Mutations in a minibinder designed against biotin carboxyl carrier protein

A methionine on a hairpin turn is the most distinctive residue of this site. It lies beside the lysine that carries biotin in the target, the biotin carboxyl carrier protein of acetyl-CoA carboxylase from Pseudomonadota. All contacts and outcomes below were derived from computed structures, assessed at the interface, and none was measured.

Target sequence: MNLTHSDVKAILEIVNSAEHLDEIELVFAGLKLHVRRSAGGEPVSRSPAPASRPVASIPAPTAALQPASSAQPAAAELAPNEVAVRAPMLGTFYHSPSPGEKPFIEVGQRVKADDTVGVIEVMKLFNSIRAGVDGTVARIEAKNAALVEYDAPLVIIAKG

Starting binder sequence: GPPLIPAIINLRFNRDRLPTAREVLELLERIVDIFERKGFRVRNPHLRRESANRYVLRLFLEPA

This is the structural model for those sequences.
Amino acid sequence: MNLTHSDVKAILEIVNSAEHLDEIELVFAGLKLHVRRSAGGEPVSRSPAPASRPVASIPAPTAALQPASSAQPAAAELAPNEVAVRAPMLGTFYHSPSPGEKPFIEVGQRVKADDTVGVIEVMKLFNSIRAGVDGTVARIEAKNAALVEYDAPLVIIAKG
Amino acid sequence: GPPLIPAIINLRFNRDRLPTAREVLELLERIVDIFERKGFRVRNPHLRRESANRYVLRLFLEPA
């Protein structure tokens, strides 16, 4: 099934209504639709350089030199044998399979790598989150029904 | 079973006006609704923030 002209027009209207959206790329069924907010509304032939220069050059070159010091105070919060189970996607995190049911895990509980520690809801669909390691649940970082970002710590597991 | 069609939606926002996660979800739901109205069902959505101003939604479309 291919996109019709009316479908493409609907996508363009969405882009136009979202003022802070600069670009959308859709890839499906061997097709690629790429829509950018028109450069005609911006002076794109102009490159006075201030906007492109500070963002791209300075943070990227120093990232490799800083993994142990300034960028990693949160990693120092984990004990040497602790691993964070992190959100594999943005969505709403739940501790239990449904309201009123027991949580998948509790602090102090022994888990296996394949055990479910929670679920993340995206677009009304649920994805099970597994522990990924064997160990004991040290703490649960994400609150029930909280919106979590990709890579947000959900559960801390002490290995061993 | 019926073949699922892999799909990727990549969004880039203006760095001077970053979206909230809720705004990203609402925008993506509007885009996905176009496919649902054409009879597709959405399967296995995976939404990831790739950088401060970029989001990628990966999913599968199941023909009705």

The 64-residue binder began with its first strand paired to target residues 22 to 27, its third strand against target Leu90, and its helix touching both target Met123 and the target's N-terminal helix. Each mutant was made from, and compared with, the incumbent, meaning the best design up to that point. Residues belong to the binder unless labelled as the target's.

L27I+F40W changed helical Leu27, which touched target Ile14, Ala18 and Leu21, and second-strand Phe40, which touched target Met1. Against the incumbent, the pair was predicted to leave binding about the same, and it was not kept. Ile27 retained target Ala18 and Leu21 but lost Ile14, while Trp40 still met target Met1. Both replacements were hydrophobic, which probably explains the tolerance.

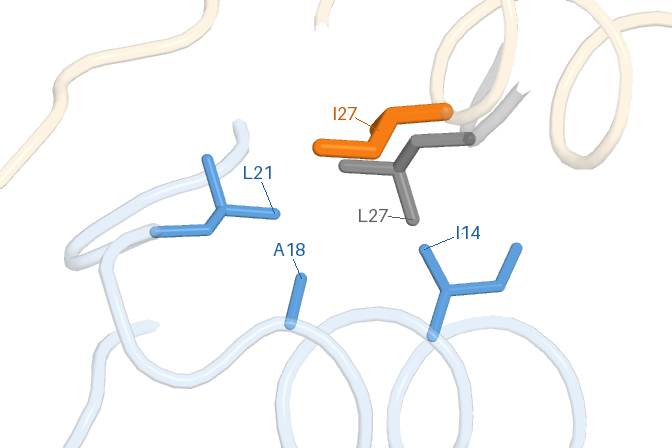
L27I is shown with target Ile14, Ala18 and Leu21, with the old side chain in gray, the new one in orange and target residues in blue. Each close-up shows one of several predicted models, with close polar atoms joined by dashes; the text goes by what most predictions agree on, which may be fewer bonds.

I31N+R49Q replaced helical Ile31, which lay against target Ile14 and Ile24, and third-strand Arg49, which grazed target Glu149 and Tyr150. This mutant was predicted to be less able to bind the target. Asn31 only brushed its neighbours, Gln49 grazed target Glu149 alone, and Leu27 lost target Ile14 and Leu21. A polar amide among aliphatic side chains was the likelier cause, although the mutations were not separated.

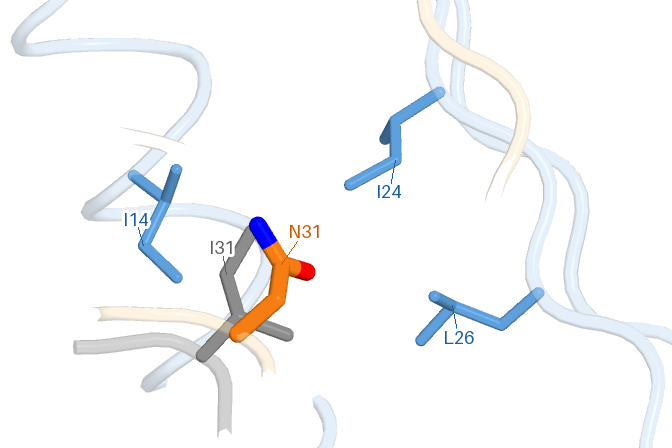
I31N is shown with target Ile14, Ile24 and Leu26.

R17L+L61A altered loop residue Arg17, which formed a salt bridge with target Glu19 and touched target His20, and fourth-strand Leu61, which had no stable contact. Predicted affinity improved, and the mutant became the incumbent. Leu17 gave up the salt bridge but stayed against target His20, while Ala61 and Ala7 both reached target Phe28. The smaller residue at 61 may have let that ring settle closer, and an exposed salt bridge is often worth little, but neither mutation could be credited alone.

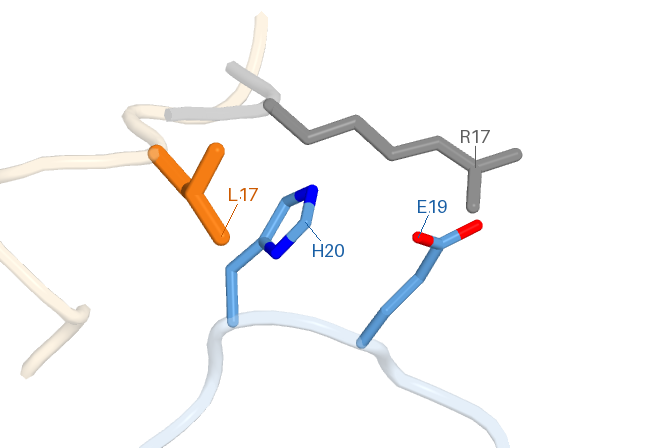
R17L is shown with target Glu19 and His20.

F35M+L47Y changed helical Phe35, which contacted target Leu3, Leu26 and Phe28, and third-strand Leu47, which lay against target Leu90 and shared a backbone hydrogen bond with it. The target was expected to be bound far worse than by the incumbent. Met35 kept only target Phe28. Tyr47 touched target Met89 and Leu90 and bonded to the latter's backbone, but the backbone-to-backbone pairing was gone. The bulky ring may have disturbed that pairing.

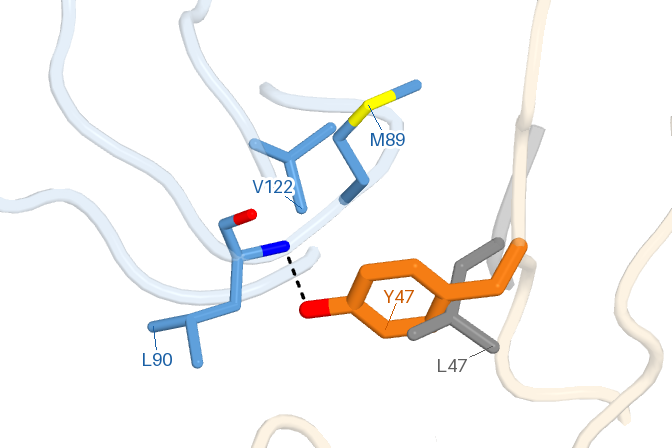
L47Y is shown with target Met89, Leu90 and Val122.

P45Y+R48A replaced loop residue Pro45, which sat against target Val122, Met123 and Leu125, and third-strand Arg48, which lay along target Tyr150. For predicted binding, the pair was very harmful. Tyr45 touched only target Leu125, and Ala48 made no lasting contact. A compact, rigid proline probably fitted the target's hairpin better than a large aromatic residue, though shortening residue 48 may have contributed.

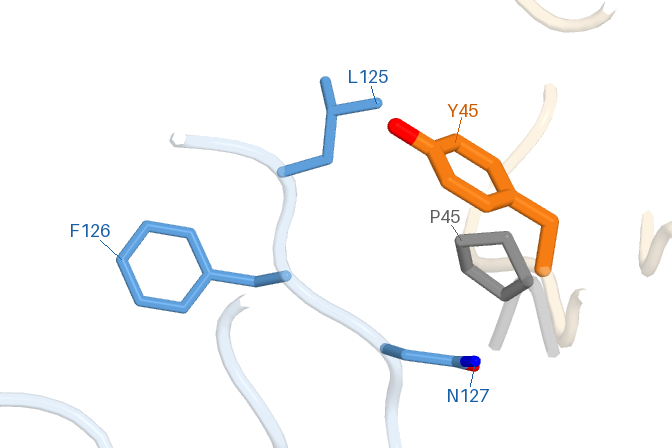
P45Y is shown with target Leu125, Phe126 and Asn127, the old binder laid onto the new pose.

I9V+A61V changed first-strand Ile9, which touched target Ile24 and Leu26, and Ala61, which touched target Phe28. Modelled binding was impaired. Val9 reached only target Ile24, and Val61, like the original leucine, had no stable contact. The loss of hydrophobic contact at either position could account for the decline.

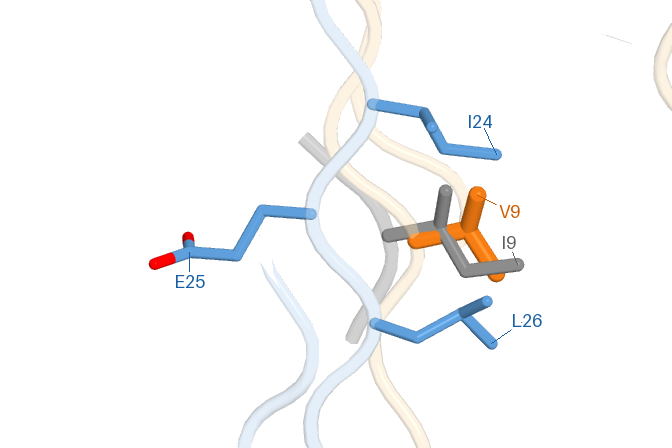
I9V is shown with target Ile24, Glu25 and Leu26.

F13Y+F35V altered first-strand Phe13, which rested on target His20 and Leu21, and Phe35, still against target Leu3, Leu26 and Phe28. The pair was predicted to leave the binder about as good as the incumbent, which was retained. Tyr13 preserved both contacts, whereas Val35 no longer held the target at all. Small gains elsewhere, including Ile5 against target Phe28, may have compensated. The ring at 35 thus seemed dispensable, pointing to L47Y as the likelier problem in F35M+L47Y.

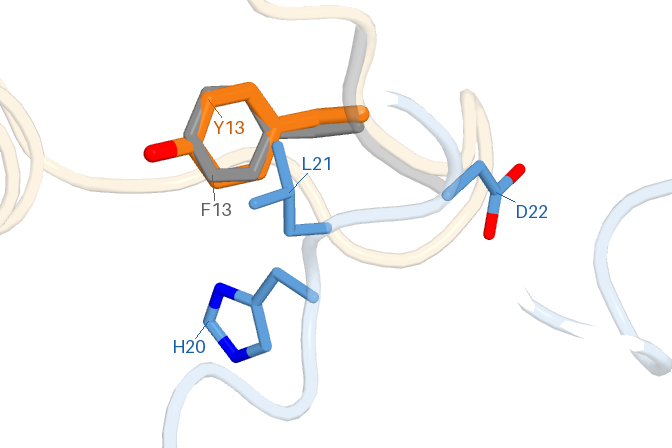
F13Y is shown with target His20, Leu21 and Asp22.

E29D+Y55G shortened helical Glu29, which touched target Met123, and removed the fourth-strand Tyr55 ring, which touched target Leu90. The mutant was computed to be less able to bind. Asp29 hardly reached the methionine, and Gly55 made no stable contact. Both mutations uncovered hydrophobic target residues, and aspartate and glycine also tend to weaken helices and strands, respectively.

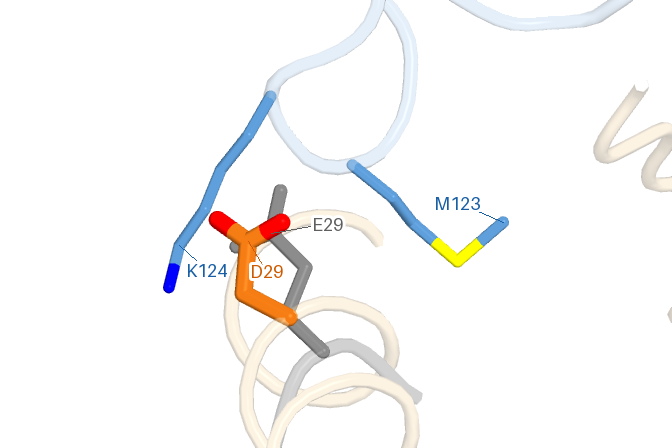
E29D is shown with target Met123 and Lys124.

L47P alone replaced the leucine that touched target Leu90 and paired with its backbone. Predicted affinity rose above that of the incumbent, and the mutation was carried forward. Pro47 kept both interactions and added target Met89 and Val122. Proline has no amide hydrogen, so the bond presumably used its carbonyl. Its small ring apparently filled this hydrophobic recess while preserving the pairing that tyrosine had lost.

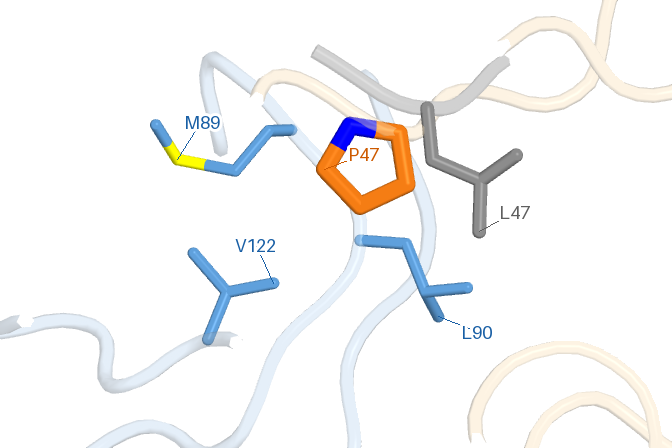
L47P is shown with target Met89, Leu90 and Val122.

R15K+L57R changed loop residue Arg15, which had no stable contact, and fourth-strand Leu57, which touched target Met123. The target was expected to be bound far worse. The mutant could not be placed reliably on the target, so its contacts could not be read. A long, charged side chain facing the methionine was a more plausible cause than the conservative exchange at 15.

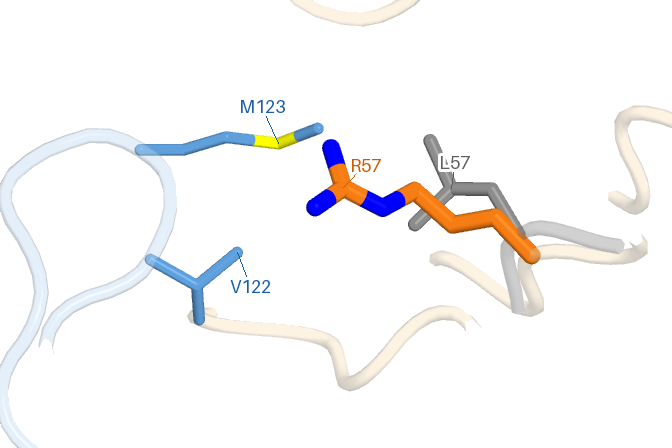
L57R is shown with target Val122 and Met123, the mutant laid onto the earlier design's pose.

I8V trimmed a first-strand residue that shared a backbone hydrogen bond with target Val27. For predicted binding, it was essentially inconsequential, and the incumbent stood. Val8 made the same bond, as expected when one strand-favoring residue replaces another in a main-chain interaction.

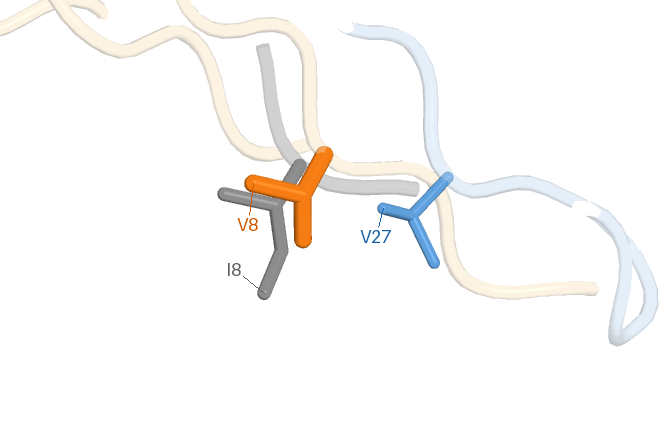
I8V is shown with target Val27.

R15K+L57I again changed the non-contacting Arg15, together with the leucine against target Met123. Binding was modelled as impaired. Neither new residue held the target, and Tyr55 lost target Leu90. Isoleucine branches closer to the backbone than leucine, so shape probably mattered at 57 as well as hydrophobicity. The two mutants sharing R15K suggested that arginine was worse there than isoleucine, although R15K itself was never tested alone.

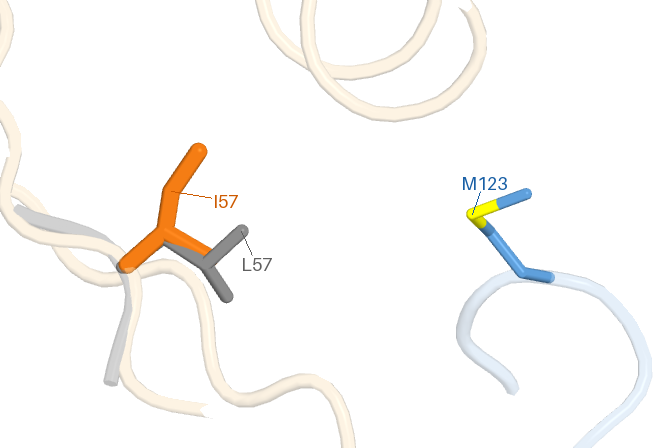
L57I is shown with target Met123.

P45F+R48Y replaced Pro45, then touching target Met123 and Leu125, and Arg48, beside target Tyr150. Against the incumbent, the pair was predicted to give a far poorer binder. Phe45 met target Val122 and Met123 but not Leu125, Tyr48 kept target Tyr150, and Tyr55 lost target Leu90 and Glu149. Since residue 48 stayed in contact, suspicion fell again on exchanging the loop proline for an aromatic residue.

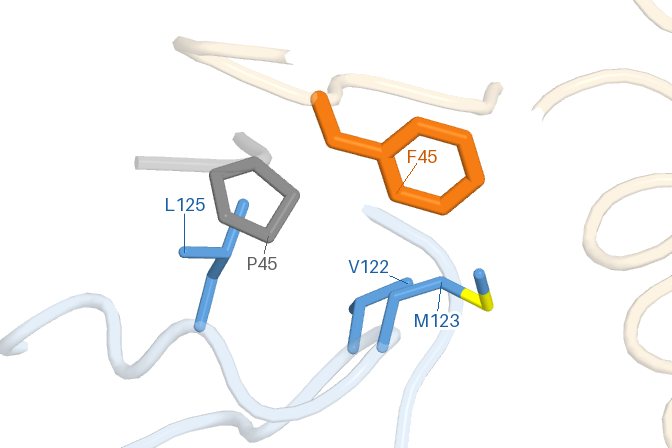
P45F is shown with target Val122, Met123 and Leu125.

F13L+R48A removed the ring resting on target His20 and Leu21 and the arginine beside target Tyr150. This mutant was predicted to be less able to bind. Leu13 only skimmed target His20, Leu21 and Asp22, while Ala48 still touched target Tyr150. Given the earlier tolerance of tyrosine, position 13 seemed to prefer a flat aromatic face, though R48A may have shared the cost.

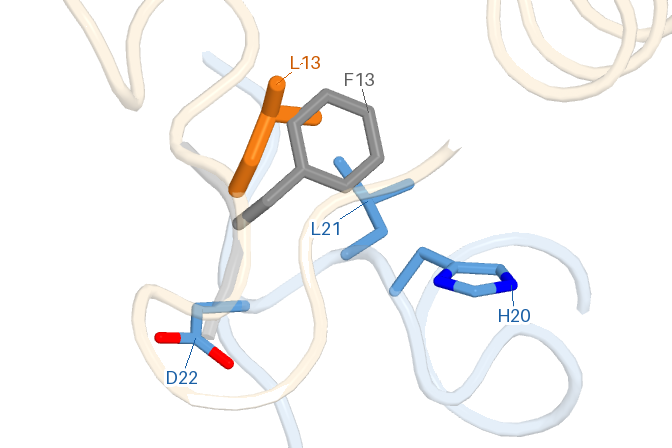
F13L is shown with target His20, Leu21 and Asp22.

A7V+H46N changed first-strand Ala7, which touched target Phe28, and third-strand His46, which touched target Met89. Predicted affinity improved, and this mutant replaced the incumbent. Val7 stayed against target Phe28, although Ala61 lost that contact. Asn46 kept target Met89 and formed a hydrogen bond to the backbone of target Pro88, as histidine had done in the starting design. The restored bond, valine's larger surface and strand preference, or both could explain the gain.

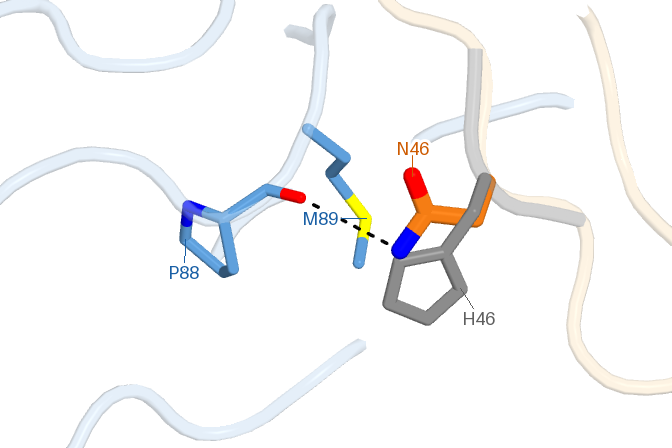
H46N is shown with target Pro88 and Met89.

R22L replaced a helical arginine that lay against target Leu147. The target was expected to be bound about as well as before, and the mutation was not adopted. Leu22 made only glancing contact with that residue, suggesting that this peripheral interaction contributed little.

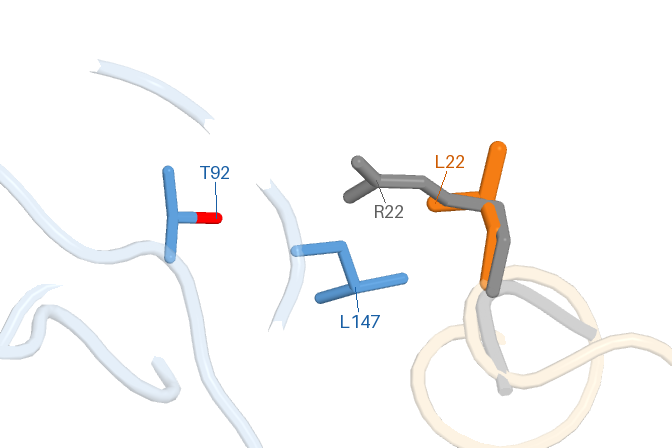
R22L is shown with target Thr92 and Leu147.

L11N+R22Y changed first-strand Leu11, which contacted target Leu21 and Ile24, and Arg22, beside target Leu147. For predicted binding, the pair was very harmful. Asn11 lost target Ile24, neighbouring Asn10 lost a hydrogen bond to target Glu25, and Tyr22 scarcely met target Leu147. A similar weakening at 22 had been harmless with leucine, so the polar residue on the strand's hydrophobic face was the likelier cause.

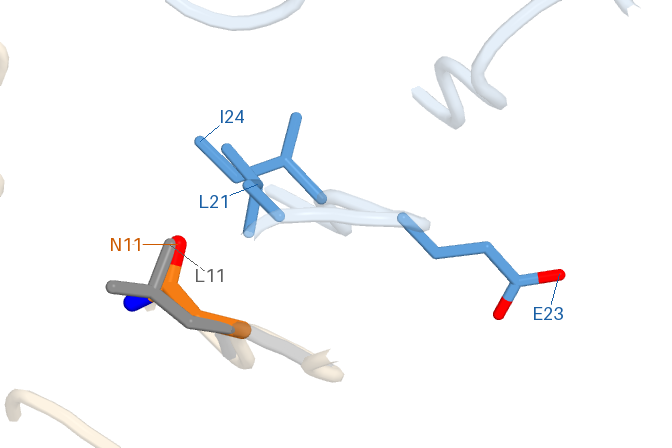
L11N is shown with target Leu21, Glu23 and Ile24.

The best design overall carried A7V+R17L+H46N+L47P+L61A. It was predicted to bind far better than the starting design, and its interface was modelled with confidence.

Final binder sequence: GPPLIPVIINLRFNRDLLPTAREVLELLERIVDIFERKGFRVRNPNPRRESANRYVLRLFAEPA

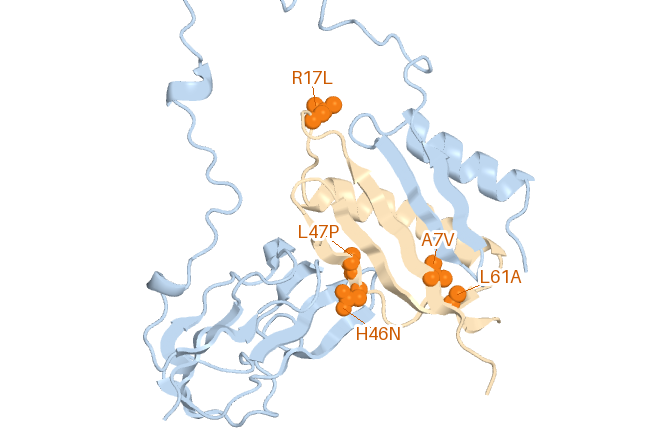
The final complex is shown with the target in pale blue, the binder in pale orange and the side chains that differ from the start as orange spheres.

The predictions favored a binder that engaged two regions of this target. At the N-terminal region, they favored backbone pairing through positions 8, 10, 12 and 14, supported by Ile9, Leu11 and Ile31 against target Leu21, Ile24 and Leu26. An aromatic residue at 13 and Leu17 suited target His20, and small hydrophobic residues at 7 and 61 suited the surroundings of target Phe28. Around target Leu90 and Met123, they favored prolines at 45 and 47, Asn46 bonded to the backbone of target Pro88, and the reach of Glu29, Tyr55 and Leu57.

Positions 8, 22, 27, 35 and 40 accepted at least one substitution with little predicted effect. The predictions disfavored polar residues at 11 and 31, aromatic residues at 45 and 47, arginine or isoleucine at 57, and shortened side chains at 9, 13, 29, 48 and 55. Most of these preferences were inferred from paired mutations, and only the predicted benefit of Pro47 was isolated.